# Mutating an antibody Fv against a sulfur carrier protein

The target is the molybdopterin synthase sulfur carrier subunit from Ectothiorhodospiraceae.

Target sequence (residues written without a prefix): MELELHGVLSEAAGRERMELGVAPGERVADVLERLGAEVPELVPHLARVACAVGDTLVPRATVLEGNERLALLPPVSGG

Starting Fv (heavy chain H: and light chain L:, each numbered sequentially): VH: EVQLVQSGAEVKKPGSSVKVSCKASGYTFINYDISWVRQAPGQGLEWMGEILLLYNVAYYAQKFQGRVTITADESTSTAYMELSSLRSEDTAVYYCARVDPKTTSFDYWGQGTLVTVSS VL: NFMLTQPHSVSESPGKTVTISCTRSSGSIGLNSVQWYQQRPGSAPTTVIYRYDQRPSGVPDRFSGSIDSSSNSASLTISGLKTEDEADYYCQSEDYALGITVFGGGTKLTVL

A model of the two together, with the target as the first chain:
């Protein structure tokens, strides 16, 4: 699954995109938990990001198939 | 000066709904999130949910999922919390608070709105 | 979900030091920032500590915060206690994966 990191998230991670192996039935929240474990620099921001699958904002309880494009959007634009 | 000014106290009957407003001033409204926190008489603080104003997306505590709706009107810099199917246990002071994304703290609080649910 | 557990009450004499604990039931205390709030009777809470150990401007340096990974807890320490410190104190933290916030049950500090 492709993960897009926007704004301060890309700055904290040092990249705008990354790949994560995601099994069918995992939720967006499970992906965020693993992301925070793998890239601790993101953790201060993750509680307050908006999550989008494709172009649609989704809840963190959303169940994934594992082939989606997930975008993480920080609460403060450009700031 | 940053201010959050809430609507006035309300008395409600069980089974009805309440909508509390929180008007923000003194800052760029969409740059911060707004959380809603309640406090029953003699009890502690209880987080209800928050709205990410930049994206107009709300997150809710599981306890309130399905009964609470948090919205905002950017044109008036006002956030709203609506709680439905009211019970006597919902009697509390309801606060809005601004969340600073850099410090993760609730840095400015409204004055609180007393909602009394009685038959 | 997780819980933050605080003692119900603590008391101490003016000029002494008190420590208020905040124990996290699941997930690491060190991975999700901890804030502390003071609430005086009839008032909204105010921040005294954010991100474990940082003081907002205007908060006296006799307020300090710390964490202990082995007990999965945070602590608020108030030295040189004053009668004006008599208040309720709440810790607060997050679950960054679920995007939720939790407050501790609160601690009533009495200054004798």
């Amino acid at each position: 699954m492709e993960l897009e990191l926007h704004g301060v998230l890309s700055e904290a991670a040092g990249r705008e995109r990354m790949e994560l192996g995601v099994a069918p039935g995992e939720r967006v929240a499970d992906v965020l938990e693993r992301l925070g474990a793998e890239v601790p620099e993101l953790v201060p921001h993750l509680a307050r990001v908006a999550c989008a699958v494709g172009d649609t904002l989704v809840p963190r309880a959303t169940v994934l198939e594992g082939n989606e494009r997930l975008a993480l959007l920080p609460p403060v634009s450009g700031g | 000066e940053v201010q959050l000014v809430q609507s006035g106290a309300e008395v409600k009957k069980p089974g009805s709904s309440v909508k509390v407003s929180c008007k923000a001033s003194g800052y760029t409204f969409i740059n911060y999130d707004i959380s809603w926190v309640r406090q029953a008489p003699g009890q502690g603080l209880e987080w209800m949910g928050e709205i990410l104003l930049l994206y107009n997306v709300a997150y809710y505590a599981q306890k309130f999922q399905g009964r609470v709706t948090i919205t905002a009107d950017e044109s008036t810099s006002t956030a709203y919390m609506e709680l439905s199917s009211l019970r006597s246990e919902d009697t509390a002071v309801y606060y809005c608070a601004r969340v600073d994304p850099k410090t993760t703290s609730f840095d400015y609080w409204g004055q609180g709105t007393l909602v009394t649910v009685s038959s | 979900n997780f819980m933050l557990t605080q003692p119900h009450s603590v008391s101490e004499s003016p000029g002494k030091t008190v420590t208020i604990s905040c124990t996290r039931s699941s997930g690491s205390i060190g991975l999700n920032s901890v804030q502390w709030y003071q609430q005086r009777p009839g008032s909204a809470p105010t921040t005294v500590i954010y991100r474990y150990d940082q003081r907002p401007s205007g908060v006296p340096d006799r307020f300090s915060g710390s964490i202990d990974s082995s007990s999965n807890s945070a602590s608020l320490t108030i030295s040189g206690l004053k009668t004006e410190d008599e208040a309720d104190y709440y810790c607060q933290s997050e679950d960054y994966a679920l995007g939720i916030t939790v407050f501790g049950g609160g601690t009533k500090l009495t200054v004798l």

Every complex here is a computed model, and every binding outcome is a prediction rather than a measurement.

Trial 1. The model says L:Y96E with L:G99R weakens the interface. L:Y96 lies against E33, G36, V43, L46 and A47 and hydrogen-bonds to the E33 backbone. The variant docks differently, with the glutamate forming a salt bridge to R60 and the arginine reaching P75 and the R48 backbone. These new contacts apparently cannot replace an aromatic ring on a largely nonpolar patch, though either mutation could be responsible.

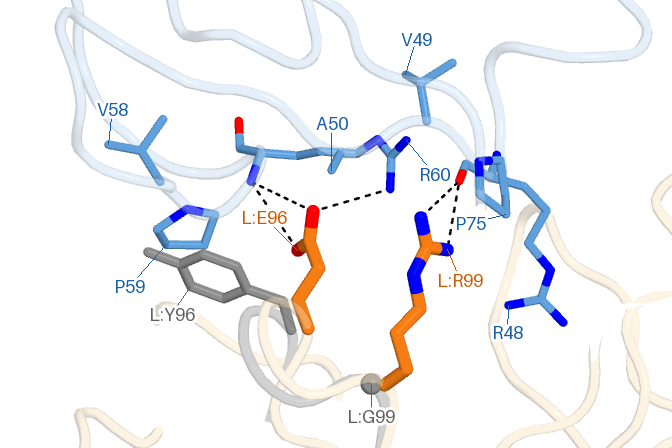
L:Y96E and L:G99R near R48, R60 and P75, with the old binder overlaid on the new pose, old side chains gray, new ones orange and target residues blue. Dashes in these pictures mark polar contacts in a single prediction; a bond that most other predictions lack is treated as absent in the text.

Trial 2. With H:T104P, predicted binding improves on the starting design. The threonine only grazes P44 and R48, and the proline only R48. The gains come elsewhere: H:D33 forms a salt bridge with R48, and H:P101 settles against P75. The mutation may therefore act through the shape of CDR-H3, the third heavy-chain binding loop. This variant becomes the current lead.

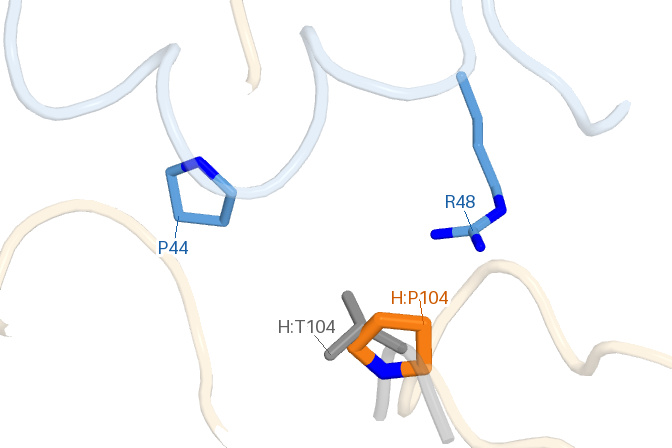
H:T104P beside target residues P44 and R48.

Trial 3. The change is H:Y55K, and the predicted hold on the target is far looser. The tyrosine, in CDR-H2, rests on A50, L73 and P74 and hydrogen-bonds to the P74 backbone. The lysine variant cannot be placed with confidence. A flexible, charged side chain is probably a poor match for this nonpolar surface.

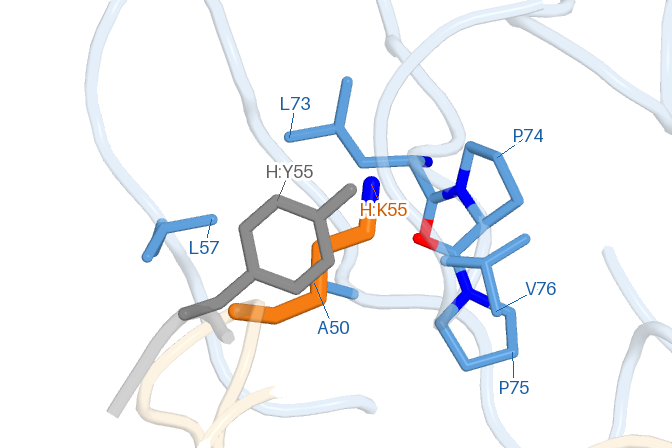
H:Y55K overlaid on the earlier pose, near A50, L73 and P74.

Trial 4. In the model, H:Y55V with L:G99A greatly weakens the interface. Valine touches A50 and L57 but gives up L73, P74 and the hydrogen bond, while the new alanine rests against R60. The lost reach of the tyrosine is the likelier cause, suggesting that being nonpolar is not enough here, but the two mutations are not separated.

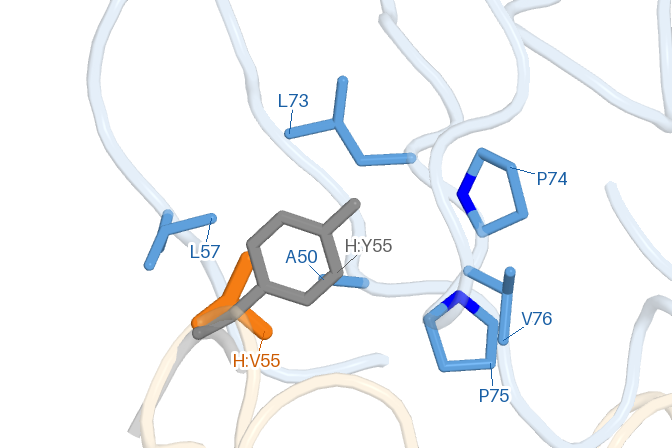
H:Y55V among target residues A50, L57, L73 and P74.

Trial 5. For H:Y55R, predicted binding falls far below that of the current lead. No reliable pose emerges to replace the tyrosine's contacts with A50, L73 and P74. Arginine has both length and hydrogen-bond donors, so the site seems to need something more specific, probably an uncharged ring.

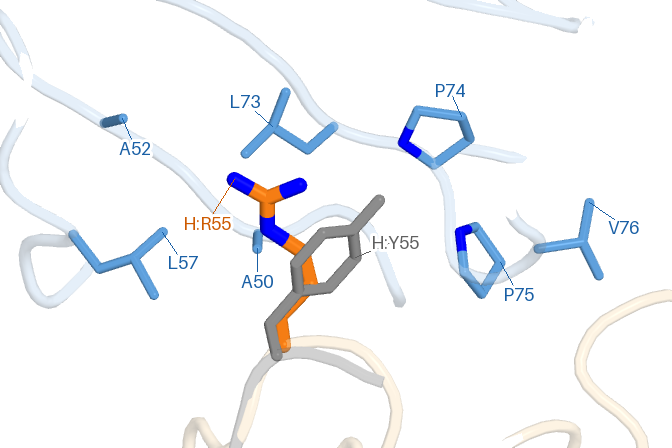
H:Y55R overlaid on the earlier pose, near A50, L57, L73 and P74.

Trial 6. The changes are L:A97W and L:G99E, and the modelled hold is much looser. In CDR-L3, L:A97 fits against L32 and E33 while its backbone hydrogen-bonds to R60, and L:G99 skims A47 and R60. The variant has no trustworthy pose. Two much larger side chains may crowd a loop that lies close to the target.

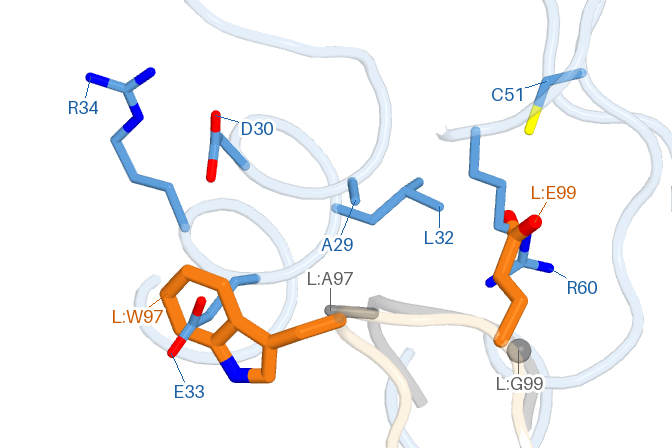
L:A97W and L:G99E overlaid on the earlier pose, near L32, E33 and R60.

Trial 7. The model says H:E50D with L:A97N weakens the interface. Aspartate keeps the salt bridge to R48, and asparagine keeps the alanine's contacts with L32, E33 and R60. H:N31 even gains V76 and S77. The contacts do not explain this loss.

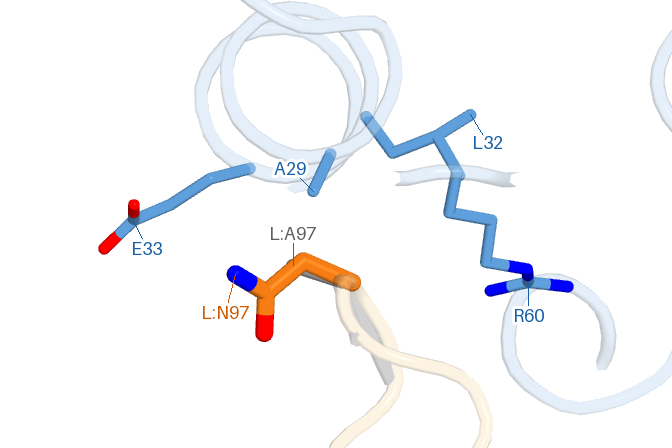
L:A97N with target residues A29, L32, E33 and R60.

Trial 8. With H:P101L and L:I29T, predicted binding improves on the current lead. In CDR-H3, proline touches P75, whereas leucine covers both P75 and V76, plausibly burying more nonpolar surface. In CDR-L1, threonine brushes G36, A37 and V43, where isoleucine has no lasting contact. Elsewhere, H:D33 trades its R48 salt bridge for contact with P75, H:Y55 gains P75, H:L52 gains V49, and L:A97 loses L32. Both mutations are carried forward.

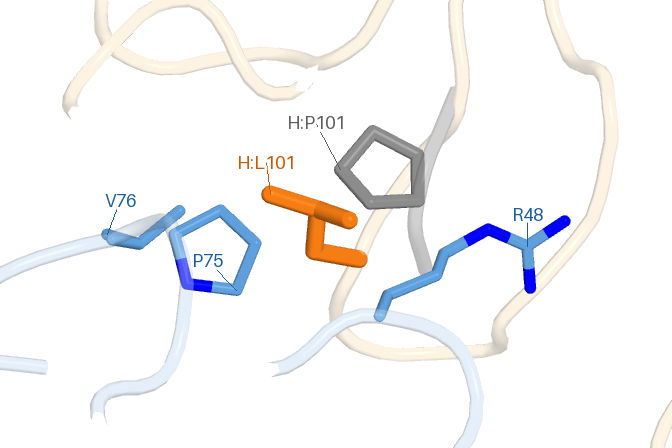
H:P101L with target residues R48, P75 and V76.

Trial 9. The changes are H:V57F and L:G30N, and the predicted hold is tighter. Valine scarcely reaches the target's L57, while phenylalanine spreads over L57, V58 and P59, a nonpolar stretch that should suit a broad ring. Asparagine firms up a faint contact with V43. H:L52 shifts from V49 to A50 and H:Y55 gains L57, while H:D33 loses P75 and H:P104 loses P44. Both mutations join the current lead, and neither can be credited alone.

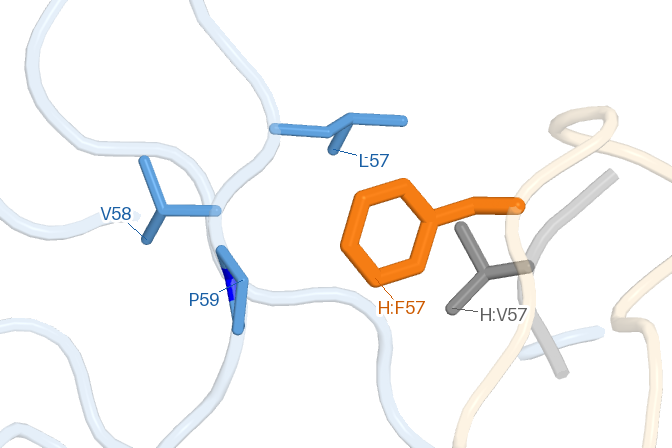
H:V57F with target residues L57, V58 and P59.

Trial 10. According to the model, L:A97L with L:G99S weakens the interface. Leucine still touches E33 but lacks the backbone hydrogen bond to R60, and serine finds no stable partner. Nearby, L:Y96 leaves V43 and A47 for L32, and L:L98 meets A61. The larger residues appear to nudge CDR-L3 out of its favored position.

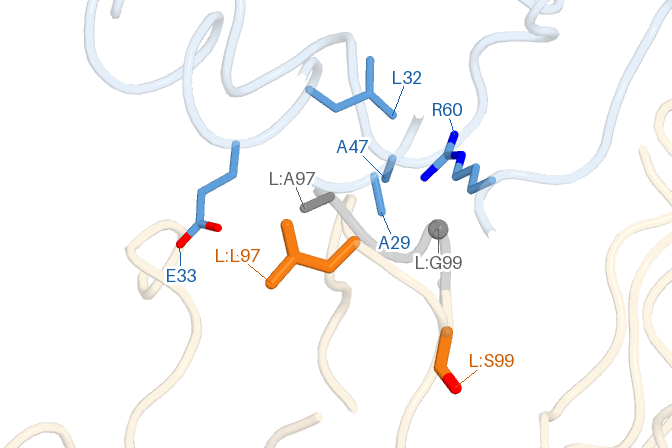
L:A97L and L:G99S near L32, E33, A47 and R60.

Trial 11. For the reversion L:T29I, predicted binding is about unchanged. The threonine's faint touch on V43 disappears and L:N30 also loses V43, while L:Y96 regains its packing and hydrogen bond with E33. This suggests that H:P101L supplies most of the gain in trial 8, although the surrounding design now differs. The current lead keeps L:T29.

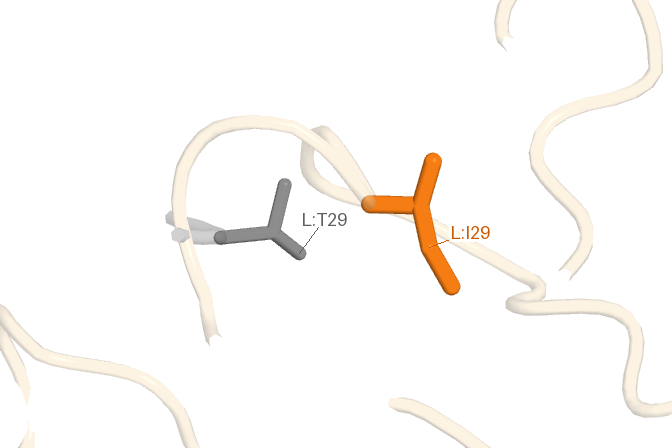
L:T29I with the old binder overlaid on the new pose and no target residue near enough to draw.

Trial 12. The change is H:E50S, and the computed hold is looser. Glutamate lies against R48 and pairs with its charge, whereas the short, neutral serine makes no persistent contact. H:Y59 also loses its packing against R60 and its hydrogen bonds to R60 and the V49 backbone. The salt bridge thus seems to help keep neighboring contacts aligned.

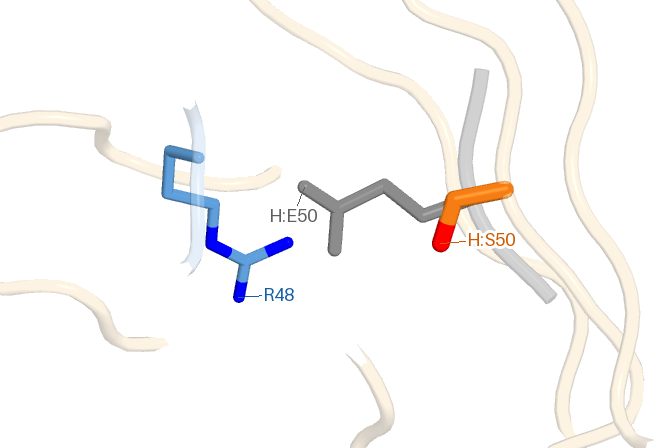
H:E50S with target residue R48.

Trial 13. The model says L:T29E with L:G99E weakens the interface. Neither glutamate finds a salt bridge: L:E29 only grazes V43, as threonine does, and L:E99 loses the glycine's light contact with A47 and R60. L:Y96 exchanges A47 for L32 and E33, L:A97 loses E33, and L:L98 gains A29. Unpaired charge or the shifted loop could account for the result.

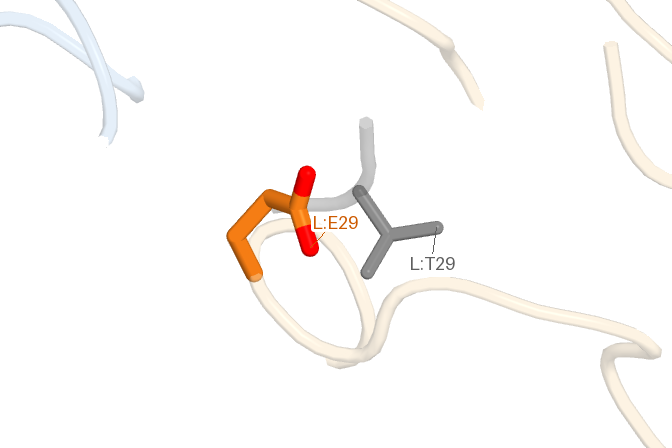
L:T29E, with no target residue near enough to draw.

Trial 14. With H:F57M and L:N30G, predicted binding is weaker than in the current lead. Methionine only brushes A50 and L57 instead of covering L57, V58 and P59, and glycine retains just a trace of the V43 contact. H:L52 also loses A50. New contacts from L:N32 to V43, L:R51 to P44 and L:Y96 to the E33 backbone apparently do not compensate. Both positions from trial 9 change together again, so their shares remain unknown.

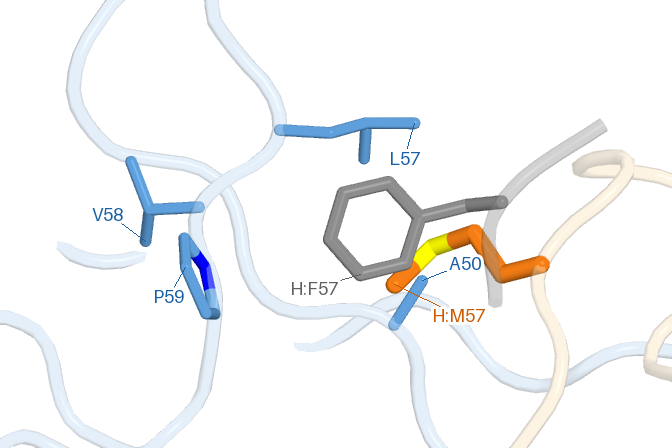
H:F57M with target residues A50, L57, V58 and P59.

Trial 15. The changes are H:Y55L and L:Y96R, and the predicted hold is far looser. In the current lead, H:Y55 covers A50, L57 and L73 through P75, while L:Y96 covers G36, V43, L46 and A47. Without these rings the model settles on no dependable pose, consistent with the loss of broad nonpolar packing in both chains.

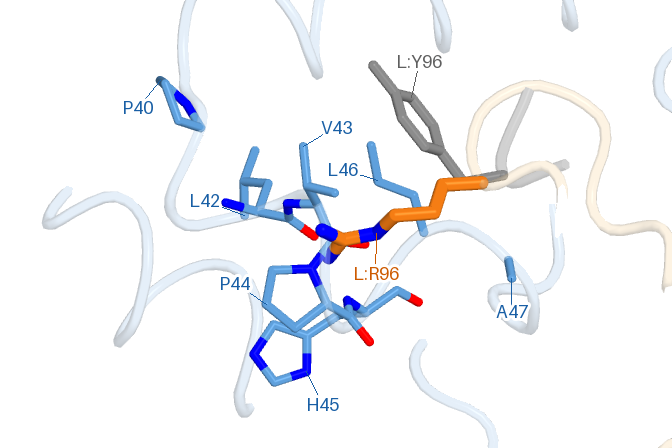
L:Y96R overlaid on the earlier pose, near V43, P44, L46 and A47.

Trial 16. The model says H:P104A leaves the interface about as strong as before. Alanine grazes R48 just as proline does, and L:T101 gains a hydrogen bond to R48. The benefit in trial 2 may therefore come more from removing threonine than from proline's rigidity. The current lead keeps H:P104.

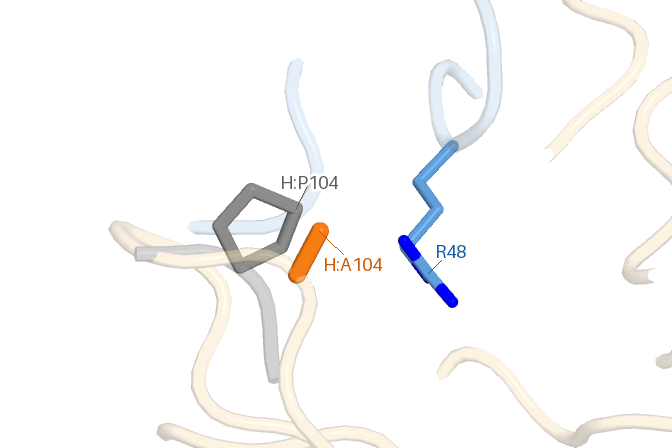
H:P104A with target residue R48.

Trial 17. For L:Y96Q with L:G99Y, predicted binding drops far below the current lead, and the pose is uncertain. Glutamine can hydrogen-bond but offers no aromatic face to V43, L46 and A47. Tyrosine also adds considerable bulk where glycine sits near A47 and R60. Either change could disrupt the fit.

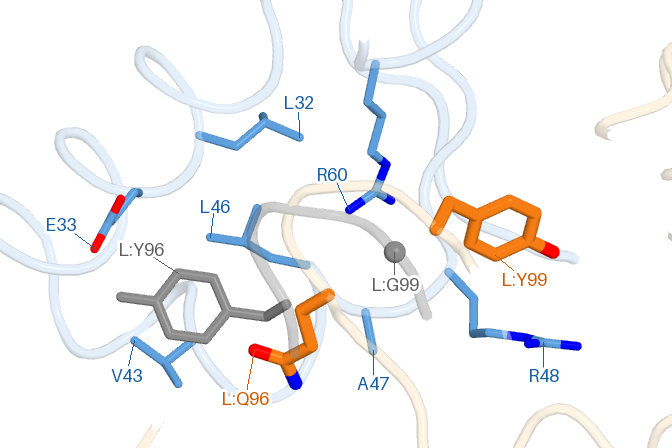
L:Y96Q and L:G99Y near V43, L46, A47 and R60.

Trial 18. The changes are H:L52N and L:Y96R, and the expected hold is much looser. H:L52 normally rests on A50, and L:Y96 on the patch around V43, but this variant cannot be positioned reliably. Polar or charged groups probably suit these surfaces poorly, though the cost of each mutation is unknown.

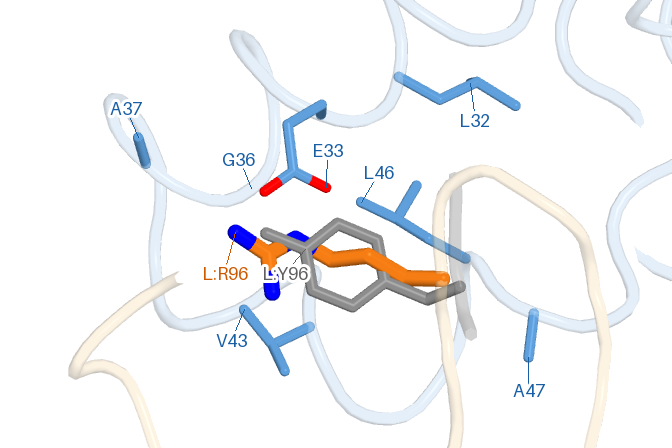
L:Y96R near E33, G36, V43, L46 and A47.

The best design overall comes from trial 9 and carries H:V57F, H:P101L, H:T104P, L:I29T and L:G30N. It is predicted to bind far better than the starting Fv, and its interface is modelled with confidence.

Final Fv: VH: EVQLVQSGAEVKKPGSSVKVSCKASGYTFINYDISWVRQAPGQGLEWMGEILLLYNFAYYAQKFQGRVTITADESTSTAYMELSSLRSEDTAVYYCARVDLKTPSFDYWGQGTLVTVSS VL: NFMLTQPHSVSESPGKTVTISCTRSSGSTNLNSVQWYQQRPGSAPTTVIYRYDQRPSGVPDRFSGSIDSSSNSASLTISGLKTEDEADYYCQSEDYALGITVFGGGTKLTVL

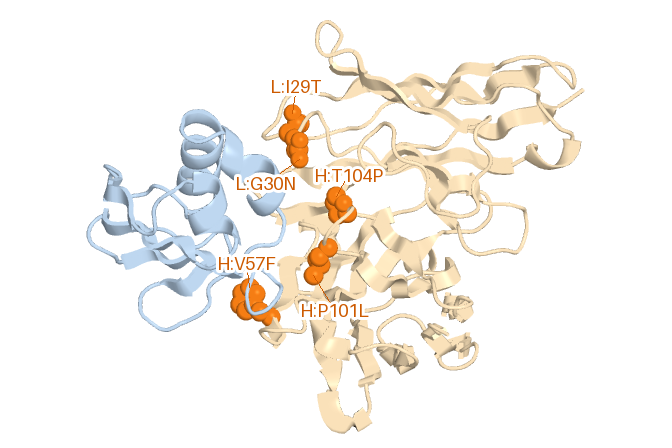
The final complex, with the target pale blue, the binder pale orange and the side chains that differ from the start as orange spheres.

Against this target, the predictions favor acidic residues around R48, combined with aromatic and aliphatic side chains on the neighboring nonpolar surfaces. H:D33, H:E50 and L:E94 all form salt bridges with R48 in the final model. Glutamate is preferred at H:50, where serine does worse alone and aspartate does worse as part of a pair.

Tyrosines appear to carry much of the packing. The clearest case is H:Y55, which covers the A50, L73 and P74 surface and bonds to the P74 backbone. L:Y96 covers the patch around V43 and A47, and every variant replacing it does worse, though always with a second mutation. The models also favor leucine at H:101 against P75 and V76, and phenylalanine at H:57 against L57 through P59 together with asparagine at L:30 against V43. H:L52, H:L54 and H:Y59 support the interface but are not tested singly. There is some freedom at H:104, which accepts proline or alanine, and at L:29, which accepts threonine or isoleucine.

The predictions argue against positive charge at H:55, removing the acid at H:50, and giving up the ring at H:55 or L:96. On the evidence of paired mutations, they also favor keeping L:A97 and L:G99 small, probably so that the CDR-L3 backbone can stay close to R60.